The target is an ArsR family transcriptional regulator from Methanomicrobia, or possibly one domain of it.

Target sequence: MNSSLNDINYEKLEKLPPSAKLVFKTLEANGQMTQKDIIRETILPSRTVRYALNRLKEEKILLERFYFLDSRQSLYEIKRPMSNALAV

Starting minibinder, 63 residues: SRSFMEMLLDFVERRDPGFARRLRAALAGEDEEEVERLLAQALREAEAELQRQLDEMRRRAAQ

Modelled complex:
């Protein structure tokens, strides 16, 4: 029943710095966000957010896409377990 | 609604204003290691307070 991908993410999270945990929780709660959105929401310094995002990317916890309104920016979101279609 | 960070800062401010000042200064400054250290400490203190409240709730439920 439960998703194993979410369990793996939480295990990885335990080893990460507090800033990365906060960024993860923020993305989990809000969905897709740019780096600027994350900075605004977490009140963390921009360099701390960049570090946290890099750590989360290294652990393969994030999906990163180009923001179509400005391809120099990225949209971040937490990788989700395969949808209900996974049961197929 | 209030972000988790705003609630955490408010909790720390009420409990230990000197520590809260250091944390806010770190958030405004450039010392990333200090940010992580102080944030870790703030989270530990918040978790300890939550655990204390849960323990009190269990004691009351047992009476």
């Amino acid at each position: 029943m439960n998703s194993s991908l979410n369990d793996i993410n939480y295990e990885k999270l335990e080893k990460l710095p507090p800033s990365a945990k906060l960024v993860f929780k923020t993305l989990e709660a809000n969905g897709q966000m740019t780096q600027k959105d994350i900075i605004r929401e977490t009140i963390l310094p921009s360099r701390t957010v960049r570090y946290a995002l890099n750590r989360l990317k290294e652990e393969k916890i994030l999906l990163e896409r180009f923001y179509f309104l400005d391809s120099r920016q990225s949209l971040y979101e937490i990788k989700r377990p395969m949808s209900n279609a996974l049961a197929v | 609604s209030r972000s988790f960070m705003e609630m955490l800062l408010d909790f720390v401010e009420r409990r230990d204003p000197g520590f809260a000042r250091r944390l806010r200064a770190a958030l405004a400054g450039e010392d990333e290691e200090e940010v992580e250290r102080l944030l870790a400490q703030a989270l530990r203190e918040a978790e300890a307070e939550l655990q204390r409240q849960l323990d009190e709730m269990r004691r009351r439920a047992a009476q």

The site on the target combines helical residues (Pro18, Ser19, Lys21, Leu22, Lys25, Glu41, Thr42, Arg47 and Thr48) with loop residues (Pro17, Ile43, Leu44 and Pro45), so it offers nonpolar surface mixed with polar and charged groups. All structures and effects on binding described here are computed predictions, not laboratory measurements.

Each candidate carries a substitution made on the template, meaning the best design so far. At the outset this is the starting design, which cannot be placed on the target with confidence.

What does Asp55Glu, in the binder's third helix, do? It is predicted to be neutral, and the template stays. Glutamate keeps the negative charge and reaches one methylene farther, but finds no consistent partner on the target.

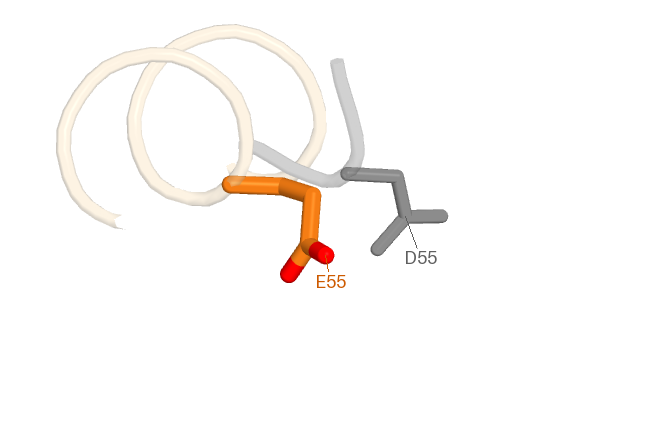
Asp55Glu, with the old side chain gray and the new one orange; target residues, blue in close-ups, are too distant to appear here. Here and below, any dashes link polar atoms that lie close in one sampled model; the description keeps to bonds found in a majority of the models.

How does Leu27Trp fare in the second helix? Predicted affinity falls. A branched aliphatic side chain gives way to a broad indole ring, which may be harder to accommodate, although neither version has a reliable placement in which to check the fit.

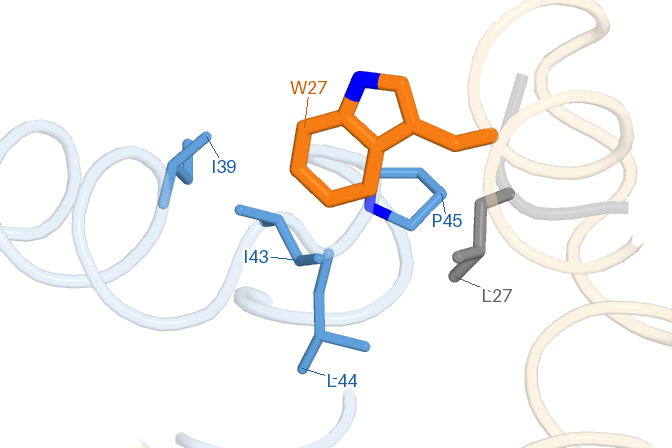
Leu27Trp with target Ile39, Ile43, Leu44 and Pro45.

What about a charge at the same position, with Leu27Arg? This is predicted to be deleterious too, and the binding mode remains uncertain. Taken together, the two substitutions suggest that position 27 prefers a nonpolar side chain of moderate size.

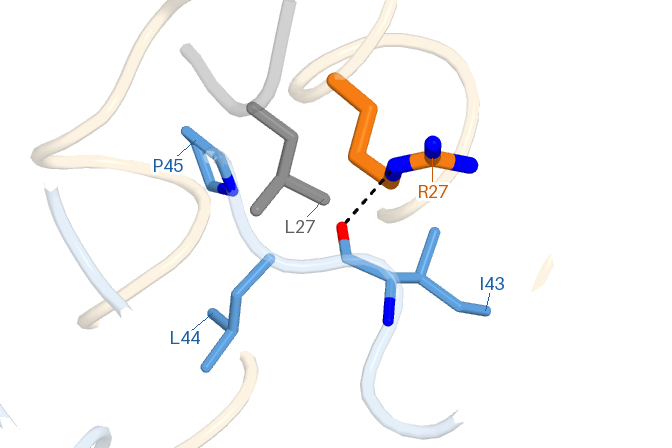
Leu27Arg with target Ile43, Leu44 and Pro45.

What happens when Glu36Leu makes the third helix more hydrophobic? Predicted affinity drops. Leucine lacks the charge and hydrogen-bonding ability of the carboxylate, which may matter, but no dependable contacts are available for comparison.

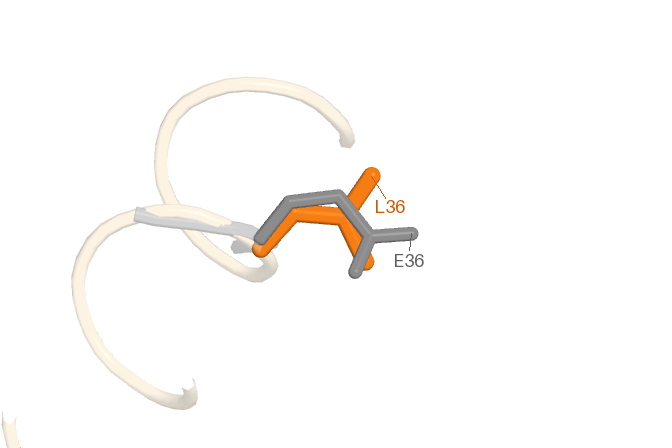
Glu36Leu, with the old binder overlaid on the new pose and no target residue near enough to draw.

How does Ala40Ile, a turn farther along, compare with the template? The substitution is predicted to be deleterious. Isoleucine is bulkier than alanine and less favorable in a helix. Either property could be responsible, since the interface is unresolved with both residues.

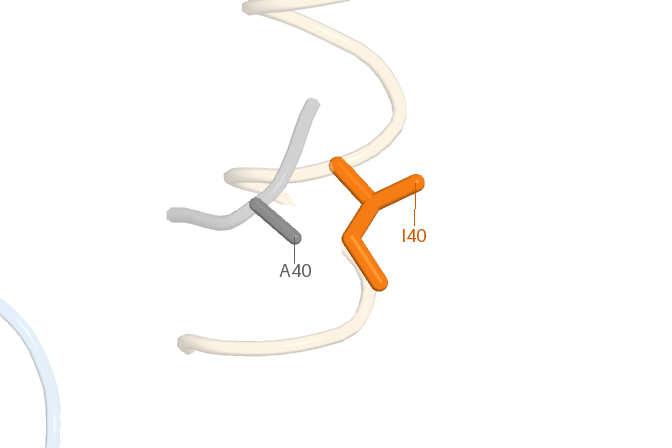
Ala40Ile, with the old binder superimposed on the new pose and no target residue in range.

What does Glu30Trp do in the loop between the binder's second and third helices? It lowers predicted affinity. The candidate still has no settled position on the target, but a large aromatic ring may be a poor replacement for a readily hydrated acid in a loop.

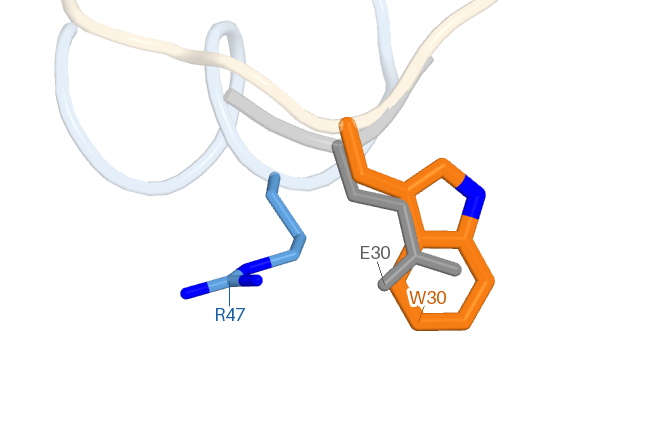
Glu30Trp with target Arg47.

And an aromatic ring in the third helix, through Leu39Tyr? Predicted affinity falls here as well. Tyrosine is longer and flatter than leucine and ends in a polar hydroxyl, but without a trustworthy pose the loss cannot be traced to a contact.

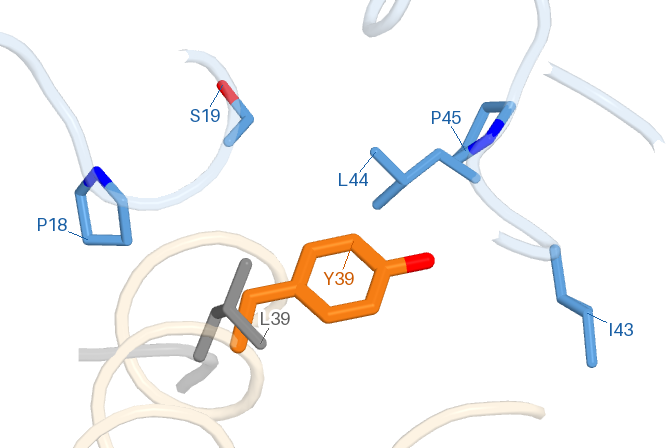
Leu39Tyr with target Pro18, Ser19, Ile43, Leu44 and Pro45.

What if Glu30Asp shortens the acid in the loop? The change is predicted to be neutral and is not carried forward. Asp30 only grazes target Arg47, while the template offers no reliable contact to compare. The contrast with tryptophan suggests that keeping the charge makes a change here tolerable.

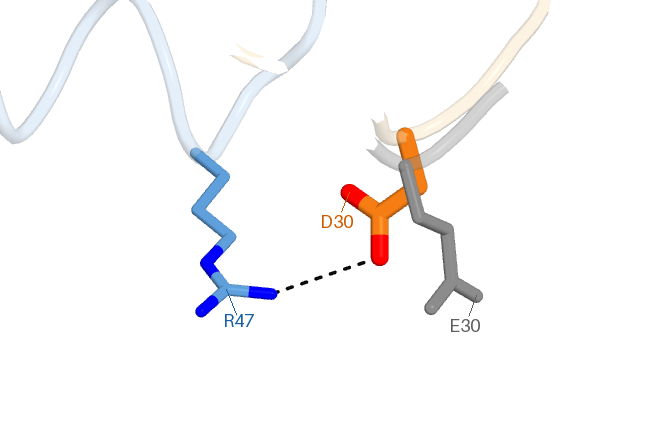
Glu30Asp with target Arg47.

How does the second helix take Ala25Arg? Predicted affinity is essentially unchanged, so the template keeps alanine. Despite its length and positive charge, Arg25 makes no lasting contact with the target, which may be why it matters so little.

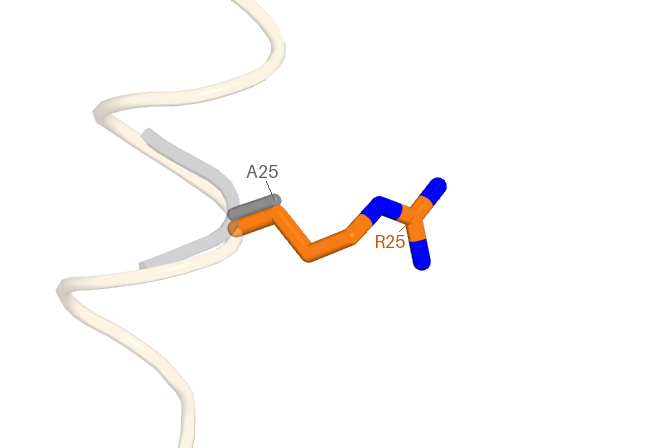
Ala25Arg, with no target residue close enough to show.

What does arginine do in the first helix, as Met5Arg? It is predicted to be deleterious. Neither version is docked with confidence, so one can only infer that methionine's flexible, nonpolar chain supplies packing that a charged group cannot.

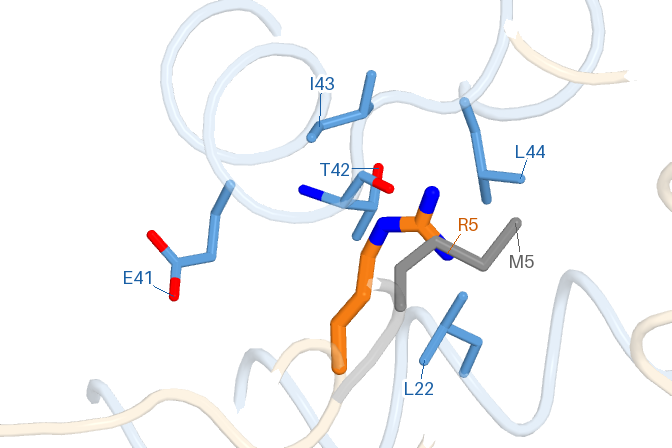
Met5Arg with target Leu22, Glu41, Thr42, Ile43 and Leu44.

Back in the loop, how does Glu30Phe fare? Predicted affinity declines, and the placement stays uncertain. Both aromatic residues have now lost ground where aspartate holds level, which points to a preference for an acidic, or at least polar, side chain.

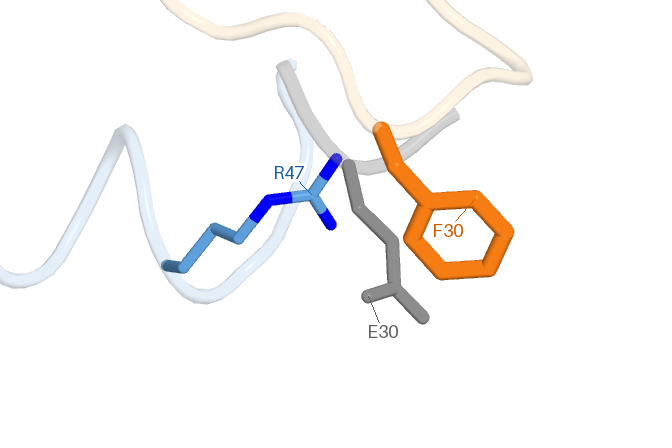
Glu30Phe with target Arg47.

What comes of Leu23Phe, in the second helix? Predicted affinity rises, and this candidate becomes the template. Leu23 had no reliable placement and Phe23 has no consistent target contact, so direct contacts do not explain the gain. The ring may instead improve packing among the binder's own helices.

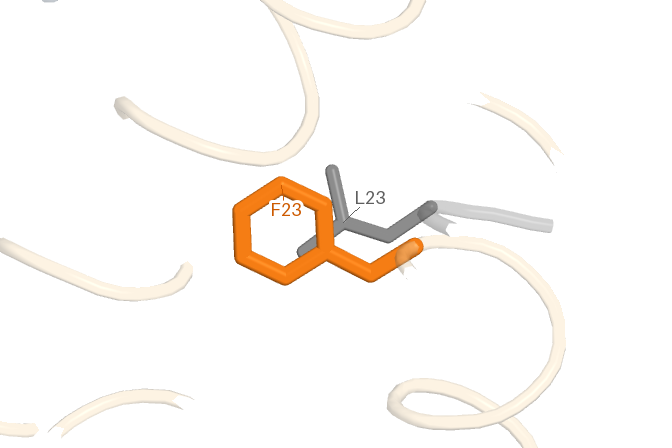
Leu23Phe, with no target residue within drawing distance.

With Phe23 in place, what does Ser3Tyr do in the binder's N-terminal loop? It is predicted to be deleterious. Ser3 rests against target Glu41 and hydrogen-bonds to its backbone, whereas Tyr3 keeps no regular contact, perhaps because the ring is too large for that arrangement.

The interface also shifts. Binder Phe4, Met5 and Phe23 gain packing against target Lys25, Leu22 and Ile43, respectively, while binder Leu27 leaves target Leu44, and binder Glu30 and Val35 leave target Pro45.

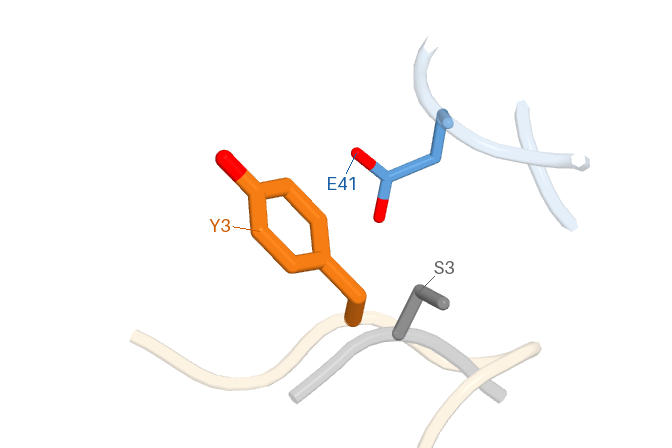
Ser3Tyr with target Glu41.

What follows from Val12Ser, in the first helix? Predicted affinity rises sharply, and Ser12 joins Phe23 in the template. Neither valine nor serine engages the target consistently, so the effect appears indirect. Binder Phe4 now meets target Lys25, Met5 meets target Leu22 and Phe23 meets target Ile43. Packing is lost between binder Leu27 and target Leu44, and from binder Glu30 and Val35 to target Pro45.

Ser3Tyr produces the same exchange with the opposite outcome, so these contacts alone cannot explain the gain. A smaller, polar residue at position 12 may let the helices settle together differently.

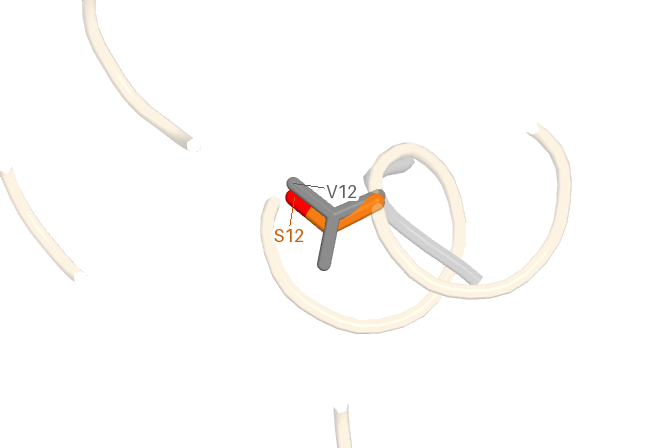
Val12Ser, with the old binder laid over the new pose and no target residue nearby to draw.

How does Glu30Ile behave on this template? It is predicted to be strongly deleterious. Both side chains merely brush target Arg47, so the contacts say little about so large a loss. Glutamate may attract the arginine at a distance or keep the loop well hydrated, and either reading fits the aspartate, tryptophan and phenylalanine results.

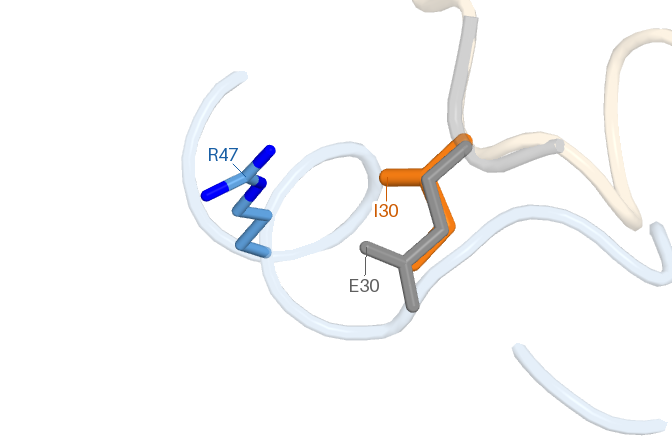
Glu30Ile with target Arg47.

What about exchanging a hydroxyl for an amide, with Ser3Asn? Predicted affinity falls steeply. In this template Ser3 only skims target Glu41, while Asn3 lies against it and forms a hydrogen bond. An added hydrogen bond is thus no guarantee of improvement, and the contacts leave the loss unexplained. Since tyrosine also loses, serine's small size may be what suits this position.

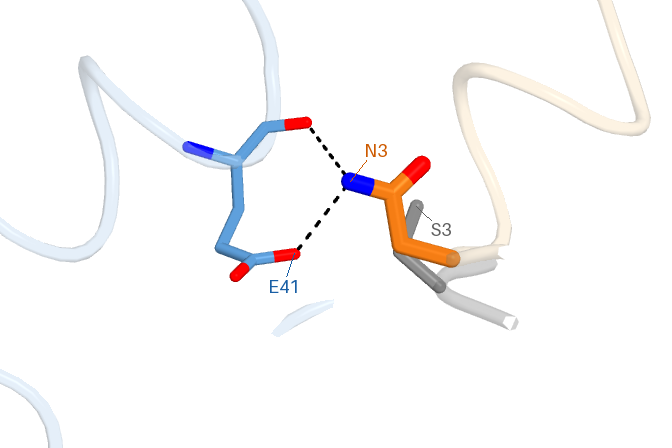
Ser3Asn with target Glu41.

What does Phe4Tyr do at the start of the first helix? It is predicted to be beneficial and enters the template. Both rings lie against target Leu22 and Lys25, so no new partner accounts for the gain. Tyrosine plausibly preserves the nonpolar packing while its hydroxyl better suits the watery surroundings of a lysine.

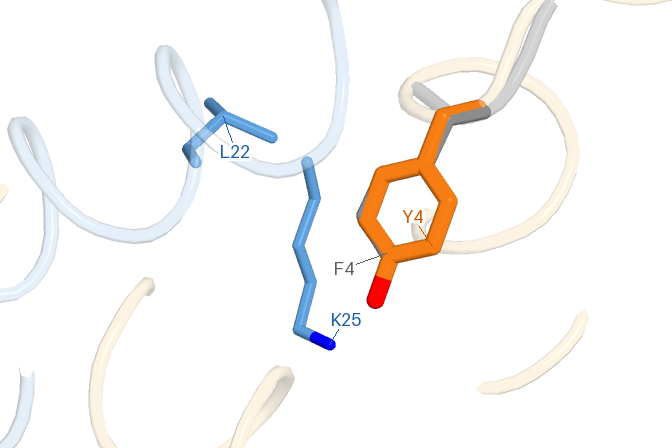
Phe4Tyr with target Leu22 and Lys25.

The best design overall carries Phe4Tyr/Val12Ser/Leu23Phe. Its predicted affinity is far above that of the starting design, and its interface is modelled with confidence.

Final sequence: SRSYMEMLLDFSERRDPGFARRFRAALAGEDEEEVERLLAQALREAEAELQRQLDEMRRRAAQ

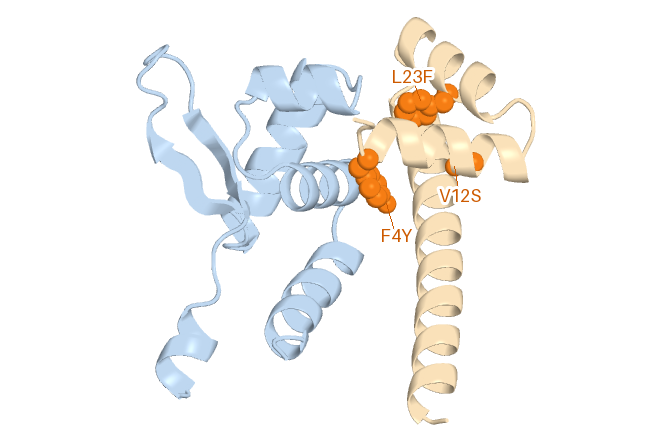
The whole final complex, with the target pale blue, the binder pale orange and the side chains that differ from the start as orange spheres.

Against this target, the predictions favor a nonpolar face drawn from all three binder helices. In the first, an aromatic residue at position 4, preferably tyrosine, covers target Leu22 and Lys25, and flexible Met5 lies against target Leu22 and Thr42. In the second, aromatic Phe23 meets target Ile43, while aliphatic Leu27 meets target Ile43 and Pro45. In the third, Leu39, small Ala40 and Leu43 gather around target Pro18, with Leu39 also reaching target Ser19 and Leu22, and Leu43 reaching target Lys21.

Acidic binder residues complete the modelled interface. Glu32 forms a salt bridge with target Arg47, and Glu47 forms one with target Lys25, although neither is tested by substitution. Glu36 rests against target Pro18 and Ser19 and hydrogen-bonds to that serine's backbone and side chain. Away from the main contacts, the predictions favor serine at binder positions 3 and 12 and an acid at 30.

They disfavor arginine at binder positions 5 and 27, extra bulk at 3, 27, 39 and 40, and hydrophobic replacements for the acids at 30 and 36. The warnings for positions 5, 27, 36, 39 and 40 come from candidates with uncertain poses, so they are more tentative, though they agree with the roles those residues take in the final model.